Student: Which surface of the target does this binder cover?

Tutor: One face of a helix, with neighboring strands and loops, on the putative Se/S carrier protein-like domain-containing protein from Oscillospiraceae. All structures and binding outcomes here are computed, not measured.

Student: The target sequence is: METYIATFFSHFGAVRFGRQLREAGIDCALMPVPRQVSSSCGTCVRFTAKPPPPLPAEGDWECLFCQVGNSYMELQSNL

The starting 88-residue minibinder is: SLRERLERAMRQLNNLIDEYPDEDFKEAMYNFMFNIFDEIIDEMQARHRGSGHGEENEEEEEELERMFNEHFDRLMRKWQRKMRQRQQ

Backbone model:
Amino acid sequence: METYIATFFSHFGAVRFGRQLREAGIDCALMPVPRQVSSSCGTCVRFTAKPPPPLPAEGDWECLFCQVGNSYMELQSNL
Amino acid sequence: SLRERLERAMRQLNNLIDEYPDEDFKEAMYNFMFNIFDEIIDEMQARHRGSGHGEENEEEEEELERMFNEHFDRLMRKWQRKMRQRQQ
Repeated sequence: METYIATFFSHFGAVRFGRQLREAGIDCALMPVPRQVSSSCGTCVRFTAKPPPPLPAEGDWECLFCQVGNSYMELQSNL
Repeated sequence: SLRERLERAMRQLNNLIDEYPDEDFKEAMYNFMFNIFDEIIDEMQARHRGSGHGEENEEEEEELERMFNEHFDRLMRKWQRKMRQRQQ
């Protein structure tokens, strides 16, 4: 199990992904984007899943990070 | 209406920020917003099935998305100001 953070172009995009994860039974929470992460909006989705992490079904996500200790490593970008 | 439900929820959060600005409230605020918007999305999807007019539904959905984003940004900025004032 790994901890991931997905960022979005809008708060609404984060809500949509949270719904997708909840329906798939994946533990997640909406929260403020950490200071170490730059994002178009201030809301992200933190979730815990086995690799590879699921991606949002809608195309409005921005970046995906994996938490490594107290830092975040970018895995993928939808820019 | 869906607009009115969203506006009511945002007013409730705005009032709570004035009374209880702390880190525990921030998590509760995000959970509350998720639940409210979950209900709104379900209603929009039900209307799409009943209506069959995708373009009109897309315009309404885009407007609701814009309203949500604008109100939530405003609430988060207010919360941050309140937290800074408490730390001084």

How do they meet?

Tutor: The binder's second helix lies across target Val15, Arg19 and the strand from Leu30 to Pro32, while its third covers target His11 and Phe12. Each trial alters the current lead, the best binder so far, and is compared with it.

Student: Binder Asp38 forms a salt bridge and a backbone hydrogen bond with target Arg19. Should I worry that D38Q wrecks binding?

Tutor: No, predicted binding is about the same, and the lead stays. The charge may be dispensable, though the variant's pose is uncertain.

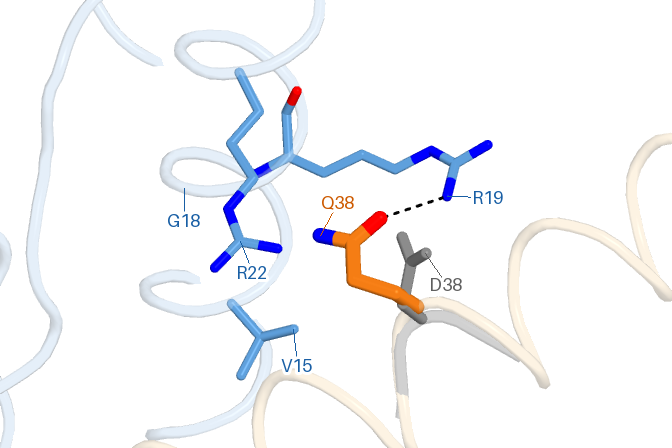
D38Q, with the old side chain gray, the new one orange, and target Val15, Gly18, Arg19 and Arg22 blue. Dashes in these pictures mark polar contacts in a single prediction; only those that persist from model to model count as bonds in the text.

Student: Binder Met76 has no steady contact. Will the target be bound less tightly after M76Q?

Tutor: No, more tightly in the prediction, so M76Q is kept. Gln76 rests against target Gly42 and hydrogen-bonds to its backbone, probably anchoring that loop as methionine cannot. Binder Asn35 and Asp38 also reach target Arg22.

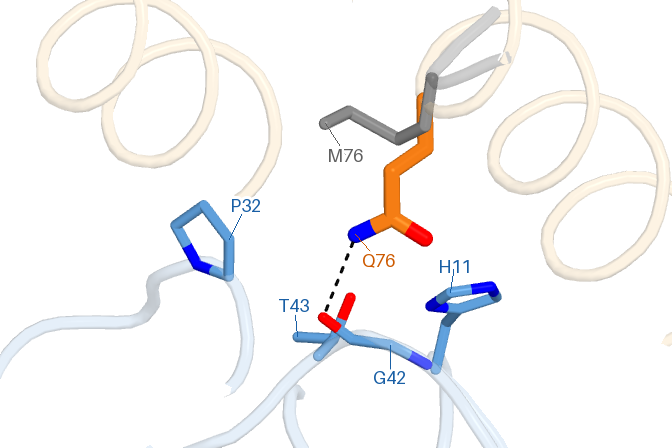
M76Q beside target His11, Pro32, Gly42 and Thr43.

Student: Binder Tyr30 covers target Leu30 to Pro32 and Thr43; Phe34 sits among target Val15, Gly18, Arg19, Arg22 and Leu30; Phe68 meets target His11, Phe12 and Val15. Is Y30H+F34L+F68Y a gain or a loss?

Tutor: A large predicted loss, with no reliable pose. Smaller side chains at 30 and 34 may leave gaps, but no one substitution can be blamed.

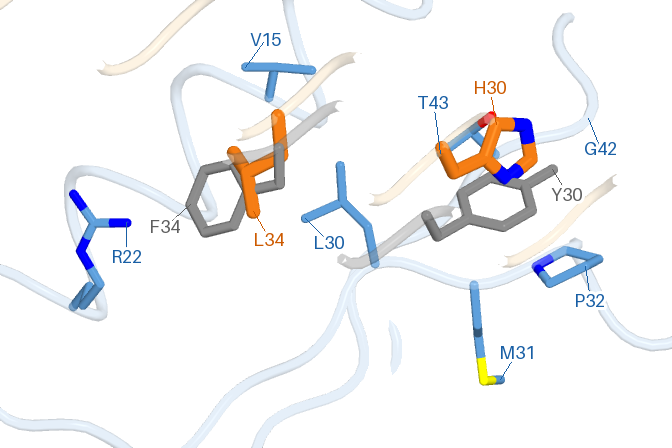
Y30H and F34L near target Val15, Leu30 and Pro32.

Student: Does F68W, at that contact with target His11, Phe12 and Val15, cost us anything?

Tutor: Yes, modelled binding weakens and the placement becomes uncertain. Tryptophan may be too bulky here.

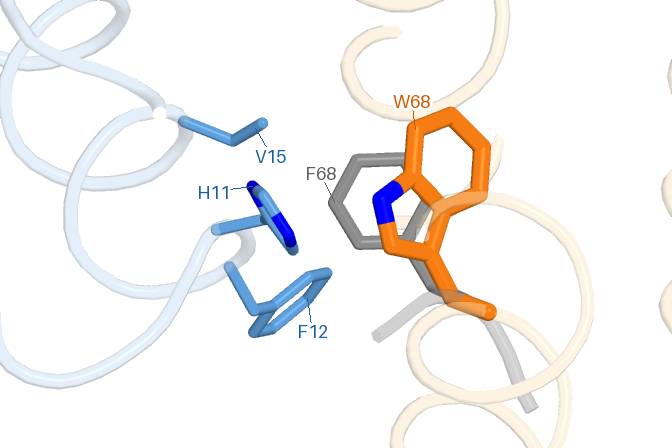
F68W laid onto the earlier pose, by target His11, Phe12 and Val15.

Student: Binder Phe34 spans the target's helix and strand, Phe72 touches target His11, and Gln76 holds target Gly42. Briefly, what should F34N+F72L+Q76N do?

Tutor: It is expected to diminish binding greatly. No dependable pose emerges; removing aromatic rings and shortening the amide side chain could each contribute.

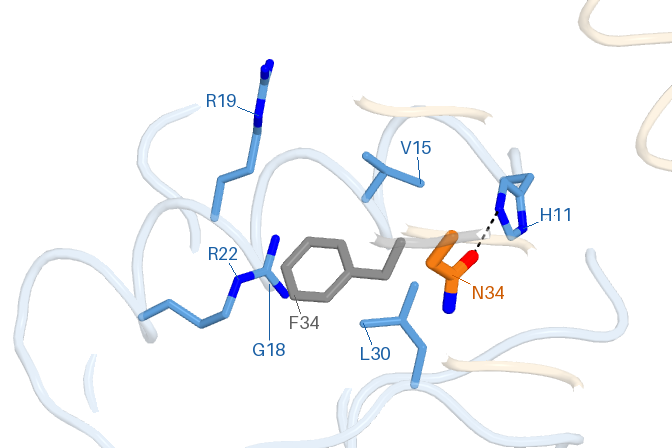
F34N among target Val15, Gly18, Arg22 and Leu30.

Student: Does F68Y alone, against target His11, Phe12 and Val15, sacrifice strength?

Tutor: No, predicted strength is preserved, though the current lead keeps Phe68. Tyr68 leaves target His11 but still covers Phe12 and Val15, so a six-membered ring seems to fit. This points to Y30H, F34L or the combination for the earlier loss.

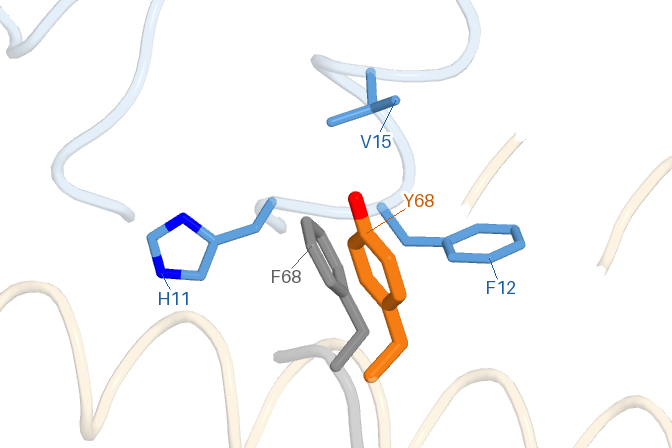
F68Y beside target His11, Phe12 and Val15.

Student: Binder His48 has no lasting target contact. Should H48R worry me?

Tutor: No, it seems to leave computed binding alone and is not kept. Arg48 finds no steady partner either.

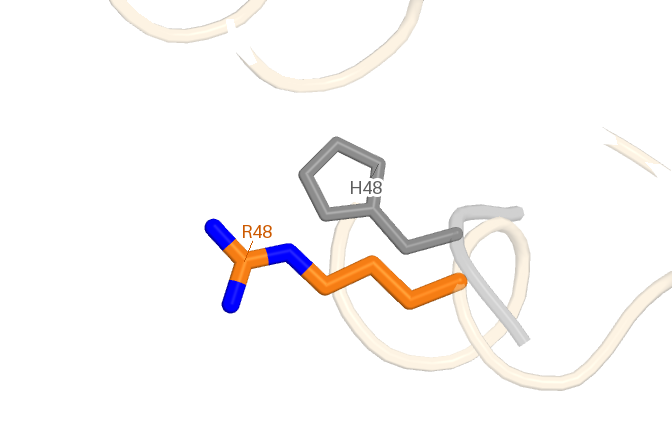
H48R, with no target residue near enough to draw.

Student: Binder Asn69 hydrogen-bonds to the backbone of target His11 and Phe12. Is binding looser after N69V?

Tutor: Yes, it is predicted to be far looser, with no trustworthy pose. Valine's side chain cannot make those bonds, which suggests they are an important anchor.

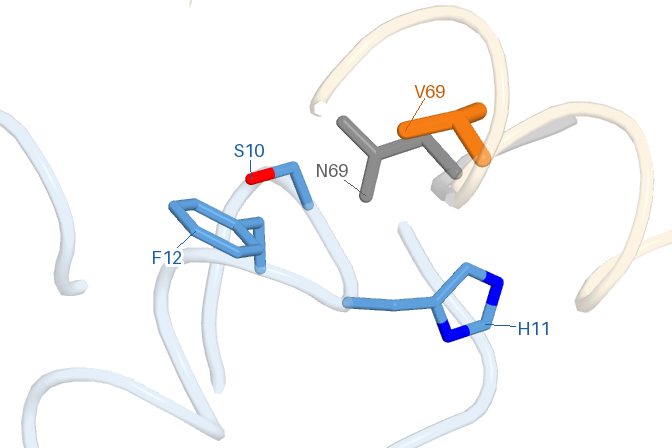
N69V laid onto the earlier pose, by target Ser10, His11 and Phe12.

Student: Binder Asn35 hydrogen-bonds to target Arg22, Asp38 pairs with target Arg19 and Arg22, and Asp73 bonds to target His11. Is N35L+D38N+D73E a gain or a loss?

Tutor: A heavy loss in the model, leaving the pose unresolved. Disturbing several polar links together may explain it.

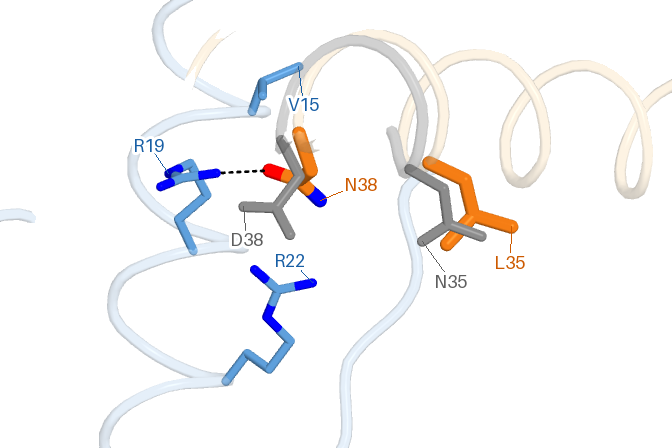
D38N and N35L near target Val15, Arg19 and Arg22.

Student: Binder Glu27 makes no steady contact. Does E27N cost anything?

Tutor: Yes, predicted binding drops. Asn27 also lacks a partner, while binder Asp38 loses its salt bridge to target Arg22. Contacts at position 27 don't explain this.

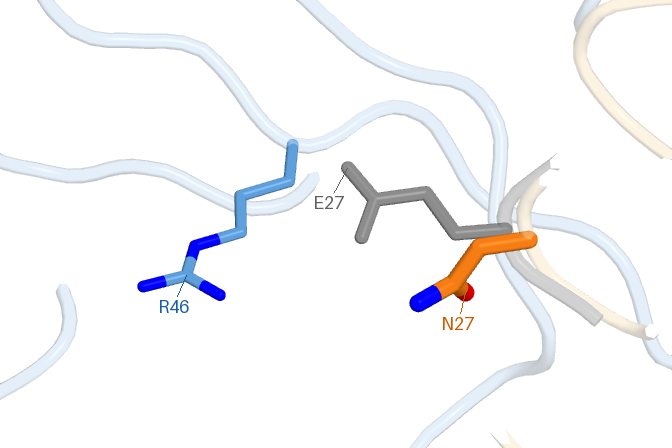
E27N with target Arg46.

Student: Binder Phe34 lies between target Val15 and Leu30, Ile41 touches target Phe12 and Arg19, and Glu65 touches target Phe12 and pairs with Arg16. What is expected of F34T+I41E+E65Y?

Tutor: Much weaker predicted binding, without a clear pose. Lost nonpolar packing and a lost salt bridge are both plausible causes.

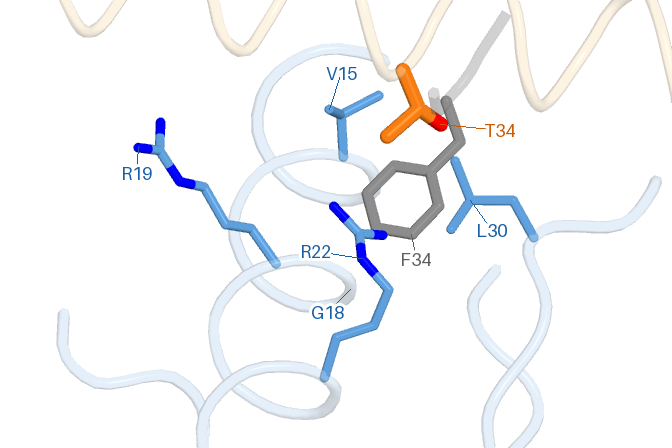
F34T among target Val15, Gly18, Arg22 and Leu30.

Student: Binder Glu65, Phe72 and Gln76 engage target Arg16, His11 and Gly42, respectively. Does E65Q+F72A+Q76N sacrifice strength?

Tutor: Yes, a great deal of computed strength, and the placement is unreliable. Charge, ring and reach go together, so their shares are unknown.

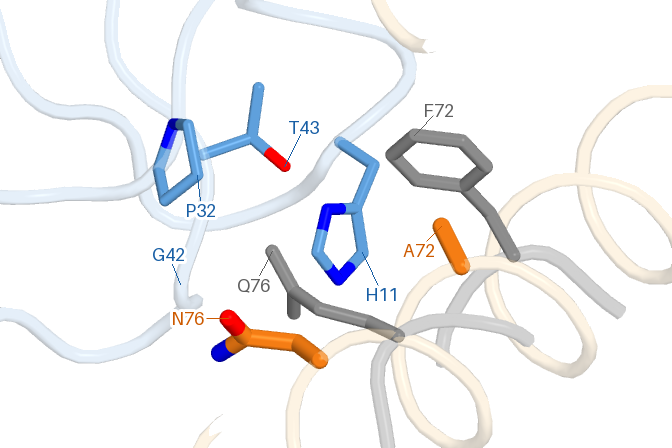
Q76N and F72A near target His11, Gly42 and Thr43.

Student: Binder Phe34 and Phe68 flank target Val15, and Phe72 meets target His11. Should I fear F34N+F68H+F72L?

Tutor: Yes, binding is predicted to worsen sharply, with no convincing pose. These phenylalanines probably matter as a group, though none is isolated here.

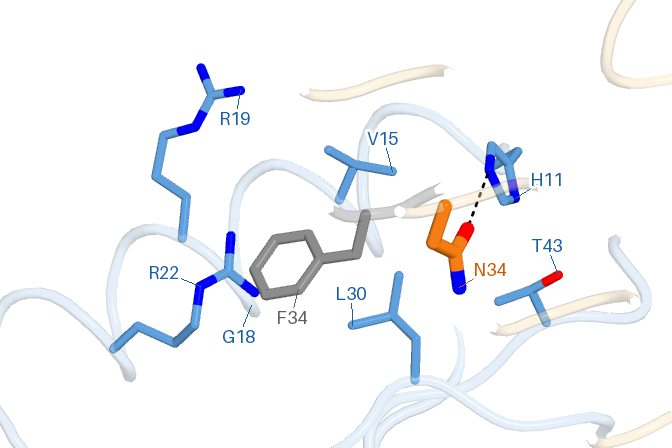
F34N with target His11, Val15, Arg19 and Leu30.

Student: Binder Phe37 leans on target Phe12. Will the target be held less tightly after F37G?

Tutor: No, far more tightly by prediction, and this becomes the current lead. Gly37 only grazes target Phe12 and Val15, but binder Met33, Ile40 and Ile41 gain contacts with target His11, Phe12 and Arg16, respectively. Glycine usually destabilizes helices, so the likely benefit is room for the surfaces to settle together.

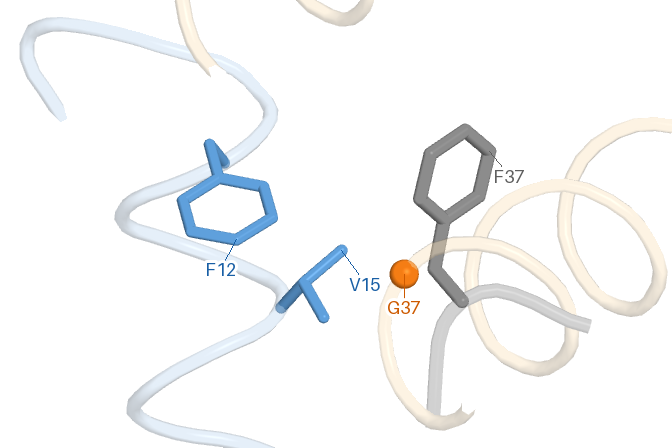
F37G beside target Phe12 and Val15.

Student: Binder Lys26 touches target Pro32, Asp38 pairs with target Arg19, and Asn69 bonds to the backbone of target His11 and Phe12. Is K26R+D38E+N69D a gain or a loss?

Tutor: A predicted gain, and all three carry forward. Arg26 stays on target Pro32, Glu38 forms salt bridges with target Arg19 and Arg22, and Asp69 keeps the backbone bonds while pressing against target Ser10 and His11. Glutamate's reach and aspartate's attraction to backbone NH groups may help, but the credit cannot be divided.

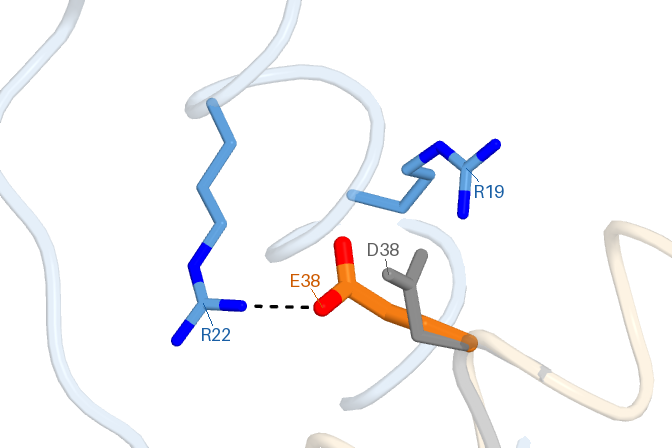
D38E with target Arg19 and Arg22.

Student: Binder Gln45 just brushes target Arg19. Does Q45E cost us binding?

Tutor: Yes, the predicted cost is large. Glu45 finds no steady partner, and the binder shifts, bringing its Arg3 near the like-charged target Arg16 and losing its Arg26 contact with target Pro32. The contacts don't explain why it moves.

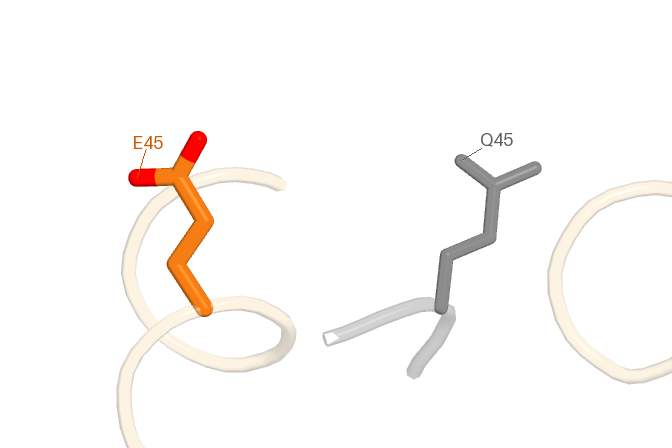
Q45E, with the old binder laid onto the new pose and no target residue close enough to draw.

Student: Binder Phe72 now rests on target His11 and Thr43. Does F72Y sacrifice strength?

Tutor: Yes, modelled strength falls. Tyr72 keeps target His11 but loses Thr43, perhaps because the hydroxyl fits poorly there.

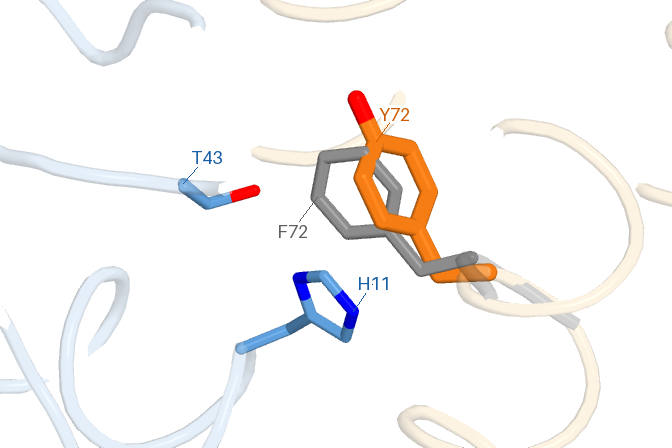
F72Y beside target His11 and Thr43.

Student: Which design comes out best?

Tutor: The one carrying K26R+F37G+D38E+N69D+M76Q, with a confidently modelled interface and far better predicted binding than the start: SLRERLERAMRQLNNLIDEYPDEDFREAMYNFMFNIGEEIIDEMQARHRGSGHGEENEEEEEELERMFDEHFDRLQRKWQRKMRQRQQ

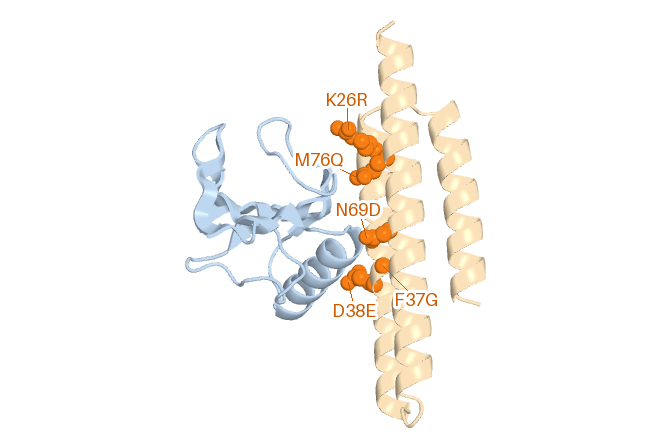
The final complex, target pale blue and binder pale orange, with side chains changed from the start as orange spheres.

Student: So what does this target want from a binder?

Tutor: The predictions favor aromatic packing with room beside target Phe12. Binder Tyr30 and Phe34 cover the target's strand and helix, although they are only altered in combinations. Binder position 68 accepts phenylalanine or tyrosine, 72 prefers phenylalanine, and 37 does far better as glycine, with Ile40, Ile41 and Met44 packing around target Phe12.

They also favor polar anchors: a hydrogen-bond acceptor at binder 69 for the backbone of target His11 and Phe12, and glutamine at 76 for target His11, Gly42 and Thr43. Binder Glu38, Asp42 and Glu65 complement the target helix's arginines, though the charge at 38 may not be essential.

They disfavor valine at binder 69, tryptophan at 68, asparagine at 27, and replacing several interface aromatics at once. Nor do they reward every acid placed near an arginine, as Q45E shows.